Q: The target is an M67 family metallopeptidase from Acidimicrobiales: MLHLDPAARDLLVAHALGGYPDEACGLLGGRVLEGLDPDGLPRATVEAFVPTRNHDASSRTYTIGPEGFLAADRQLDPLGLDQVGVAHSHTHSEAWPSETDVDKADNPLLEGWHYVIVSLRDPSPVLRSFLLAGRRVREEEVVLGRSGA

The starting nanobody, numbered sequentially along its chain, is: QVQLVESGGSLVQPGGSLRLSCAASGRTISKYLMGWFRQAPGKEREFVAAIDHSGDSTNYADSAKGRFTLSRDNTKNTVYLQMNSLKPDDTAVYYCAAIFSLDIVVPAEFYAYWGQGTQVTVSS

Backbone model:
Amino acid sequence: MLHLDPAARDLLVAHALGGYPDEACGLLGGRVLEGLDPDGLPRATVEAFVPTRNHDASSRTYTIGPEGFLAADRQLDPLGLDQVGVAHSHTHSEAWPSETDVDKADNPLLEGWHYVIVSLRDPSPVLRSFLLAGRRVREEEVVLGRSGA
Amino acid sequence: QVQLVESGGSLVQPGGSLRLSCAASGRTISKYLMGWFRQAPGKEREFVAAIDHSGDSTNYADSAKGRFTLSRDNTKNTVYLQMNSLKPDDTAVYYCAAIFSLDIVVPAEFYAYWGQGTQVTVSS
């Protein structure tokens, strides 16, 4: 379950629209929460979105470079926030992870990350979130607002 | 916030050995790329060595290859630089640095966290 701050969501969607027709990307700042959601999935907050450049400059793929990771550390560390995942846009497909997205997530360094996808295929942007551990696609619930706990 | 503190810098004769330590606090470094850089008087800061988050991959500057060994102990939140066969040209302030990165080759300007440095002096 992902508790997504509305301001972070809005910045993410604006960044996605600004990147069209290329995929946009950025890093998710938040906190890992204790316990599991009702579906037995990990819980986290997203309290900040750090826009990054897509080094691929592509409508089909994205890559975050070291300047993007530095920007995230500089923004999130003073707030006591962690990098809890990544977000990217799909410009012409549904908000569902591609085989390439699953392959890129198969990295021990990225263990426990949340993968937010914003689809721009339809007139209104569609936002969905996934866990990709073990190369399995598991969609998680997105709750707008901060955790009450 | 990651705070880095180097130690082990000393005066040593040519051919001697030193072990530098970089102790991290505030956050665990288990996901961080860790690097060592050095700066001699009147010179620009230069890369010495880097080690990935797991310790499985290392990268050394040509001047360090075969003489220096970088290791890490994530359970102690510490990295070590073993320096052997030291030369007068190794005289510098040595800095520990950290960044979250998927690449092991990262320019110095992209490292997020830096220690204050430890002085190494190699003099006959």
């Amino acid at each position: 379950m992902l508790h997504l701050d509305p301001a972070a969501r809005d910045l993410l969607v604006a960044h996605a629209l600004g990147g069209y027709p290329d995929e946009a990307c950025g890093l998710l700042g938040g906190r890992v929460l204790e316990g599991l959601d009702p579906d037995g999935l990990p819980r986290a907050t997203v309290e900040a979105f750090v826009p990054t450049r897509n080094h691929d400059a592509s409508s089909r793929t994205y890559t975050i470079g070291p300047e993007g990771f530095l920007a995230a550390d500089r923004q999130l560390d003073p707030l006591g926030l962690d990098q809890v995942g990544v977000a990217h846009s799909h410009t012409h497909s549904e908000a569902w992870p591609s085989e390439t997205d699953v392959d890129k997530a198969d990295n021990p360094l990225l263990e426990g990350w949340h993968y937010v996808i914003v689809s721009l295929r339809d007139p209104s942007p569609v936002l969905r979130s996934f866990l990709l551990a073990g190369r399995r696609v598991r969609e998680e619930e997105v709750v707008l607002g901060r955790s009450g706990a | 916030q990651v705070q880095l503190v180097e130690s082990g810098g000393s005066l040593v004769q040519p051919g001697g050995s030193l072990r530098l330590s970089c102790a991290a606090s505030g956050r665990t470094i288990s996901k961080y790329l860790m690097g060592w850089f050095r700066q001699a008087p009147g010179k620009e800061r230069e890369f010495v060595a880097a080690i990935d988050h797991s310790g499985d991959s290392t990268n050394y500057a040509d001047s360090a290859k075969g003489r220096f060994t970088l290791s890490r102990d994530n359970t102690k939140n510490t990295v070590y630089l073993q320096m052997n066969s030291l030369k007068p040209d190794d005289t510098a302030v040595y800095y520990c640095a950290a960044i979250f990165s998927l690449d092991i080759v990262v320019p110095a300007e992209f490292y997020a966290y830096w220690g204050q440095g430890t002085q190494v002096t190699v003099s006959s």

All structures and binding outcomes here are computed predictions rather than measurements.

Is the binder mutation F110S a gain, a loss or neutral for binding?

A: A large predicted loss. The binder's F110, in CDR3, lies against P66, E67 and L70 on a target helix. Serine keeps only P66, and binder A112 also loses touch with target D73. A small polar side chain probably covers too little of this helix. The starting design remains the running best.

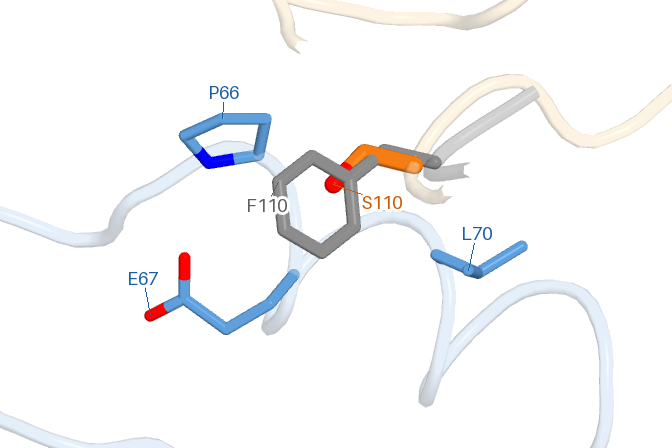
F110S is shown beside target P66, E67 and L70, with the old side chain gray, the new one orange and target residues blue. Dashes in these pictures mark polar contacts in a single prediction; the text follows the consensus of the predictions, so the two can differ.

Q: Would Y113R make a stronger or weaker binder?

A: Stronger, by prediction. The CDR3 tyrosine rests against target D73 and D77, whereas arginine forms salt bridges with both. Pairing with these acids seems to outweigh the like charge of nearby target R74 and the loss of binder R27's bridge to D77. Y113R joins the running best.

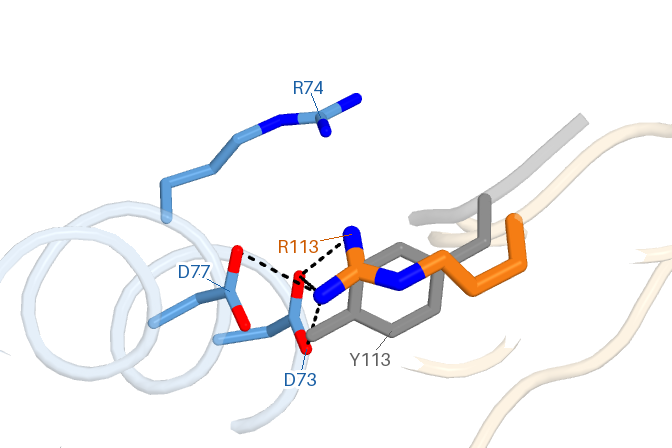
Y113R is shown with target D73, R74 and D77.

Q: Should F100L count as a gain-of-binding mutation?

A: No, it is predicted to lose binding. In CDR3, F100 spans target F69, L109 and W113, but leucine reaches only F69. Binder Q1 also loses its backbone hydrogen bond to target D77. The broad ring likely fills this hydrophobic patch better, and phenylalanine stays.

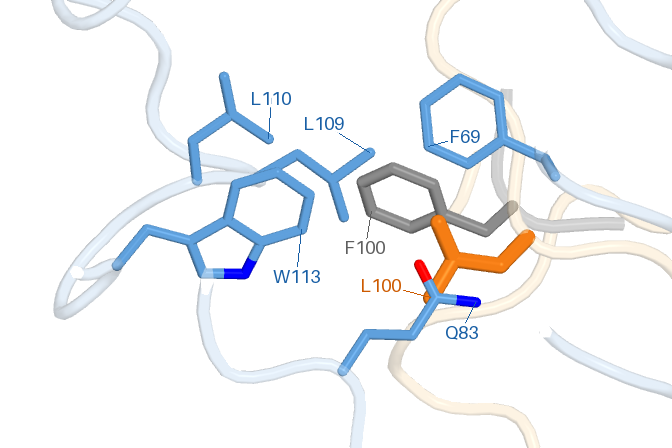
F100L is shown among target F69, Q83, L109, L110 and W113.

Q: How would you label E109Y: gain, loss or neutral?

A: A large computed loss. The binder's E109, in CDR3, only grazes target L70, yet with tyrosine the nanobody has no reliable placement on the target. So faint a contact does not explain the result. The mutation is dropped.

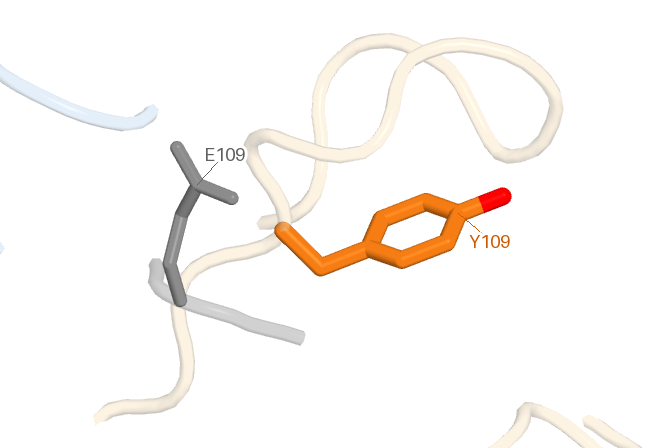
E109Y is overlaid on the earlier design's pose, with no target residue near enough to draw.

Q: With H53N+F110S+R113V, is the binder stronger or weaker?

A: Much weaker, as modelled, so the running best stands. Beforehand, H53 in CDR2 touches target L109, binder F110 covers target P66, E67 and L70, and binder R113 pairs with target D73 and D77. The variant has no dependable bound arrangement. F110S is already damaging alone and plausibly contributes, but the other two mutations cannot be judged separately.

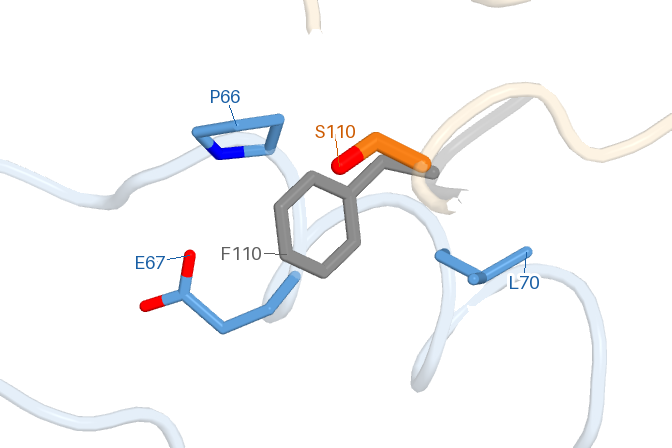
F110S is overlaid on the earlier design's pose beside target P66, E67 and L70.

Q: Is E109G+F110L+A112G a gain-of-binding variant?

A: No, predicted binding falls sharply, and it is set aside. These CDR3 residues face the target helix: E109 brushes L70, F110 meets P66, E67 and L70, and A112 meets D73. After mutation, the complex cannot be modelled with confidence. Two glycines may loosen the loop while leucine offers less surface than the ring, though their shares are unknown.

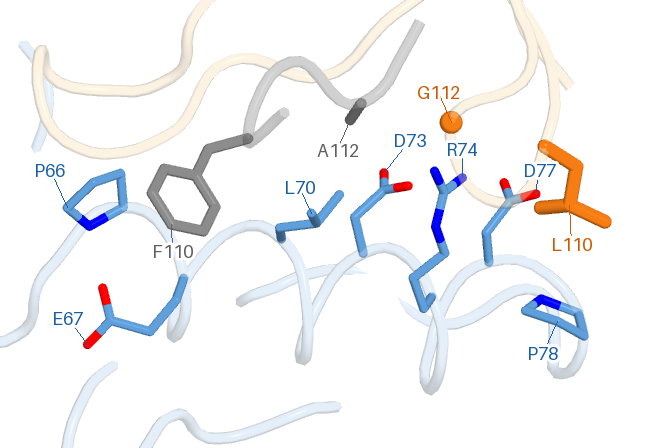
F110L and A112G are overlaid on the earlier design's pose near target P66, E67, L70 and D73.

Q: Gain, loss or neutral for K31R+F110Y+R113Y?

A: A predicted loss. In CDR1, R31 keeps lysine's contact with target L109 and adds a hydrogen bond to the backbone of target E111. Binder Y110 holds target P66 and E67 but loses L70, and binder Y113 trades salt bridges for packing against target D73 and D77. Binder R27 regains its bridge to D77 and hydrogen-bonds to the backbone of target L81. The additions apparently fail to offset the losses, and none of the three is kept.

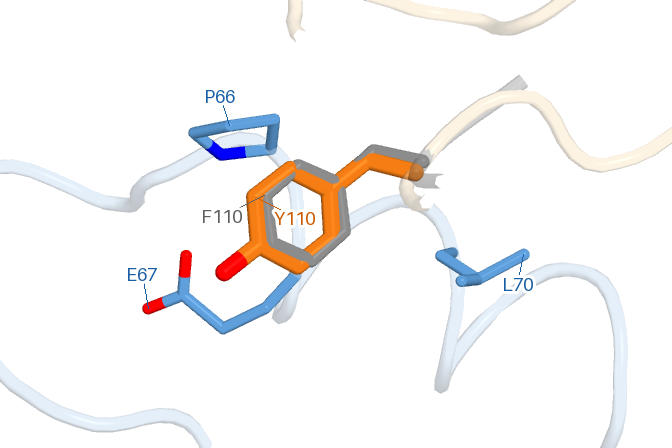
F110Y is shown with target P66, E67 and L70.

Q: Would you call F100L+L102F+Y111W stronger or weaker?

A: Weaker in the prediction, leaving the running best unchanged. Within CDR3, L100 gives up target F69, L109 and W113 for Q83, while F102 moves from target L109 to I64, F69 and L110. Binder position 111 skims target L70 either way. Binder H53 gains target P108 and binder R113 packs against D77, but binder K31 loses target L109. F100L is a likely contributor, given its result alone.

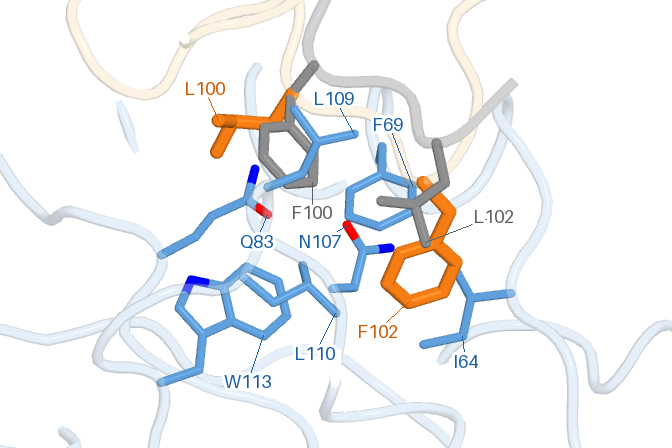
L102F and F100L are shown with target I64, F69, Q83, L109, L110 and W113.

Q: Should I29L+V105T+R113Y be considered a gain?

A: Yes, it gains predicted binding and becomes the running best. Neither position 29 in CDR1 nor 105 in CDR3 touches the target consistently, before or after. Binder Y113 again packs against target D73 and D77 in place of arginine's salt bridges, but binder R27 now bridges to both acids, and binder V2 adds a backbone hydrogen bond to D77. Since arginine beats tyrosine as a single mutation, the other two changes may help indirectly, perhaps by shifting the loops.

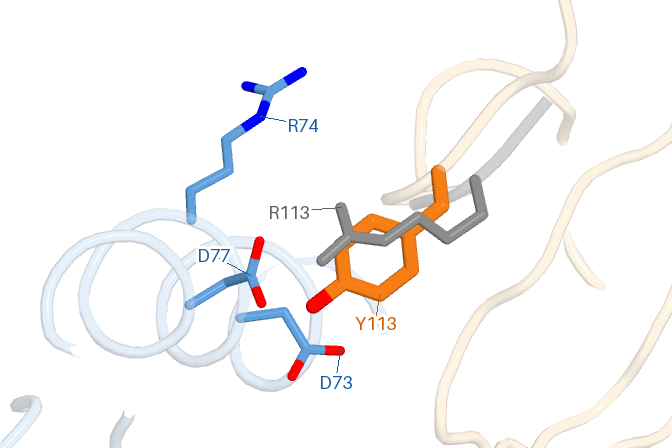
R113Y is shown with target D73, R74 and D77.

Q: Which label fits L102M+A112V+Y113L: gain, loss or neutral?

A: Loss, and a large one by prediction. In the running best's CDR3, L102 touches target L109, A112 touches target D73, and Y113 touches D73 and D77. No trustworthy pose emerges for the variant, which is discarded. Valine and leucine may suit the acidic patch poorly, but no single mutation is isolated.

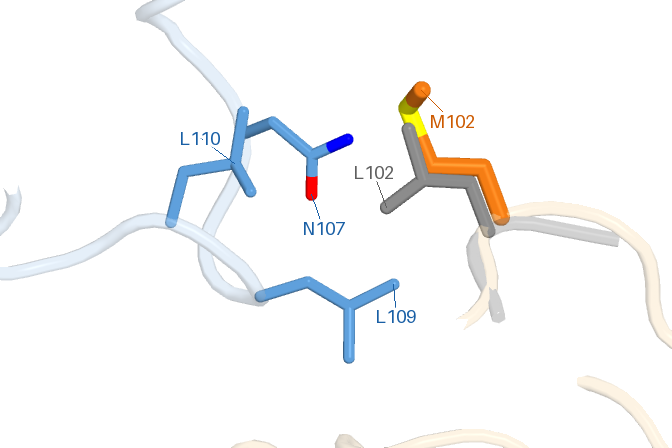
L102M is shown with target N107, L109 and L110.

Q: If K31R+L102F+V106P is made, is the result stronger or weaker?

A: Stronger, as computed, and all three are carried forward. Binder K31 touches target L109 and hydrogen-bonds to the backbone of target E111, while arginine bonds to the backbones of both. Binder F102 extends leucine's contact with target L109 to F69, N107 and L110 as well. In CDR3, P106 gives up valine's faint contact with target P66. Wider packing and the extra hydrogen bond plausibly help, though K31R and L102F each also appear in a losing combination, so context seems to matter.

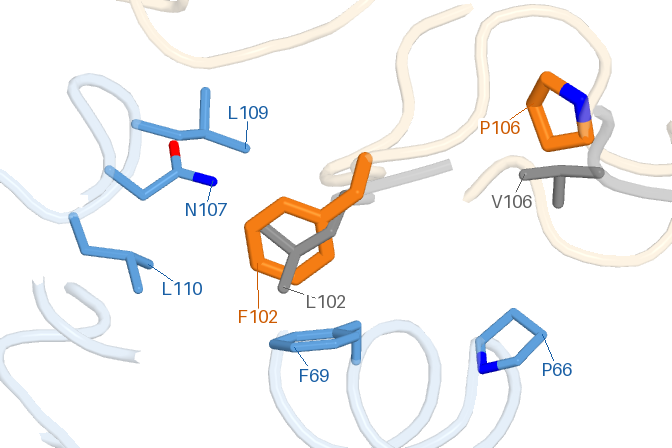
L102F and V106P are shown with target P66, F69, N107, L109 and L110.

Q: Does S101I qualify as a gain-of-binding mutation?

A: No, it is expected to lose binding, so serine stays. In CDR3, S101 hardly reaches target L109. Isoleucine settles against target P66 and F69, and binder F100 picks up target Q83, but binder F102 loses target N107. Extra bulk between the two phenylalanines may disturb their fit despite the new contacts.

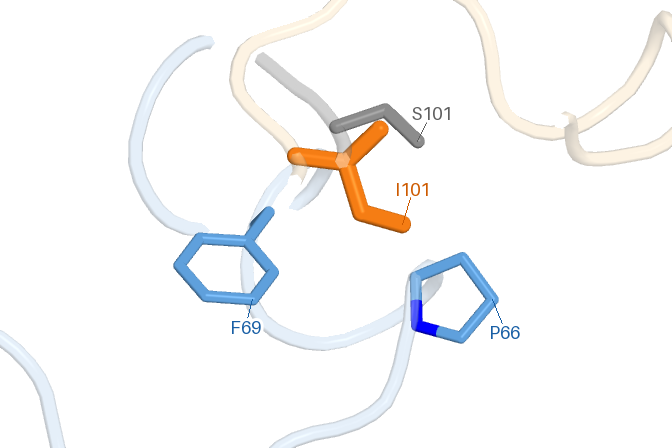
S101I is shown with target P66 and F69.

Q: Is F102H+Y111F+Y113R a gain, a loss or neutral?

A: A large modelled loss, and it is not kept. Beforehand, binder F102 sits among target F69, N107, L109 and L110, binder Y111 grazes target L70, and binder Y113 lies against target D73 and D77, hydrogen-bonding to D73. The variant cannot be placed reliably. Polar histidine may suit the hydrophobic patch poorly, and arginine, helpful earlier, may be less useful now that binder R27 pairs with both acids. Neither idea is tested separately.

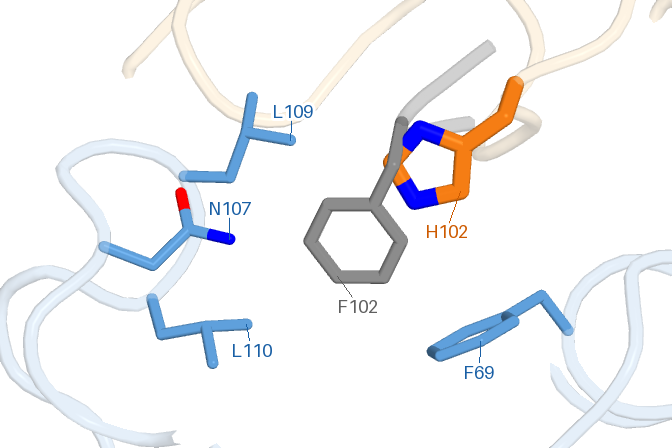
F102H is shown with target F69, N107, L109 and L110.

Q: Would F102I+E109D+F110N bind more strongly or more weakly?

A: Far more weakly, by prediction, so the running best holds. Binder I102 loses target F69 and L110 and only skims N107 and L109. Binder N110 keeps target P66 but loses E67, while binder D109 grazes target L70 as glutamate does. Binder V2 also stops packing against target D77. Removing both rings probably strips away too much hydrophobic contact.

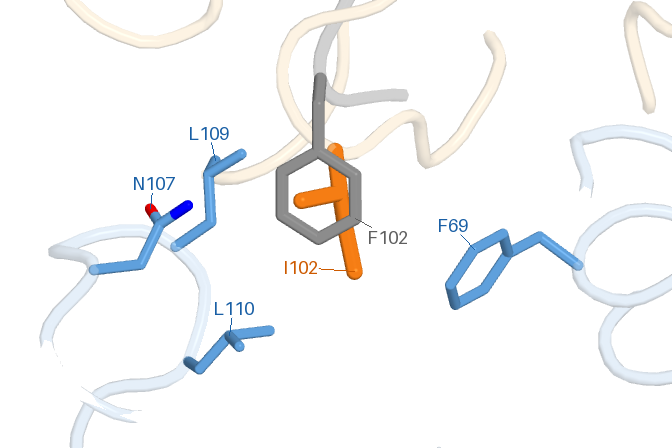
F102I is shown with target F69, N107, L109 and L110.

Q: Should Y32W be considered a gain-of-binding variant?

A: No, predicted binding drops steeply, and tyrosine stays. In CDR1, Y32 rests against target D73 and hydrogen-bonds to it. With tryptophan, no convincing bound pose is found. The larger ring lacks tyrosine's hydroxyl and may be unable to reproduce that bond in the available space.

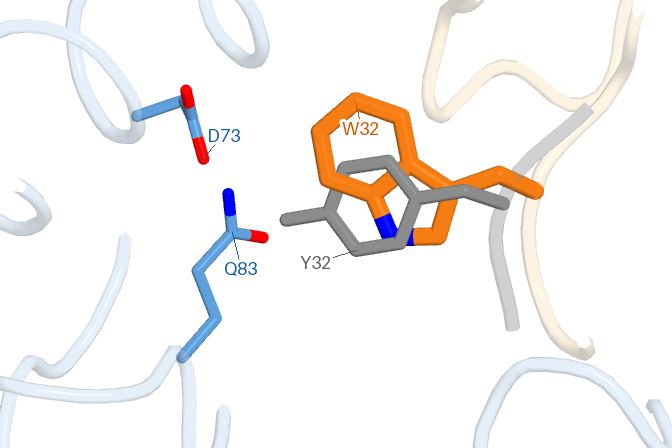
Y32W is shown with target D73 and Q83.

Q: Which design comes out best overall?

A: The one carrying I29L+K31R+L102F+V105T+V106P. Its interface is confidently modelled, and it is predicted to bind far better than the start: QVQLVESGGSLVQPGGSLRLSCAASGRTLSRYLMGWFRQAPGKEREFVAAIDHSGDSTNYADSAKGRFTLSRDNTKNTVYLQMNSLKPDDTAVYYCAAIFSFDITPPAEFYAYWGQGTQVTVSS

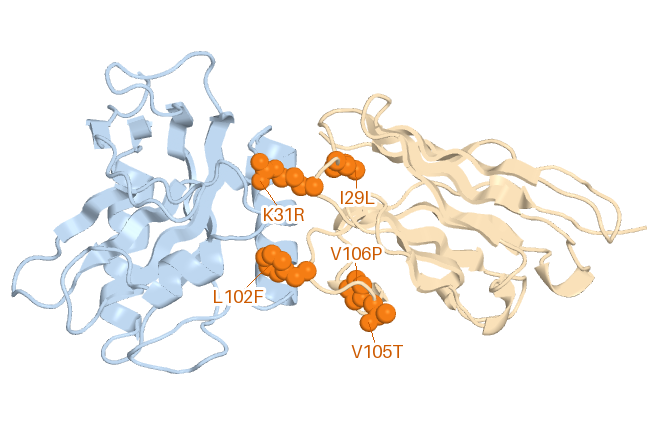
The whole final complex is shown with the target pale blue, the binder pale orange and side chains that differ from the start as orange spheres.

Q: What does this target want from a binder?

A: The predictions favor phenylalanines at binder positions 100 and 102, covering the hydrophobic patch of target F69, L109, L110 and W113, and another at binder 110 against target P66 and E67. For the acidic patch, they favor a positive charge and hydrogen-bond donors: binder R27 pairs with target D73, D77 and D82, while binder Y32 and Y113 bond to D73. Arginine at binder 113 helps in one setting only. Binder R31 adds hydrogen bonds to the target loop's backbone at L109 and E111.

The predictions disfavor variants that replace those phenylalanines with smaller or more polar side chains, and those that add bulk at binder positions 32, 101 or 109, even where the original residue makes little contact.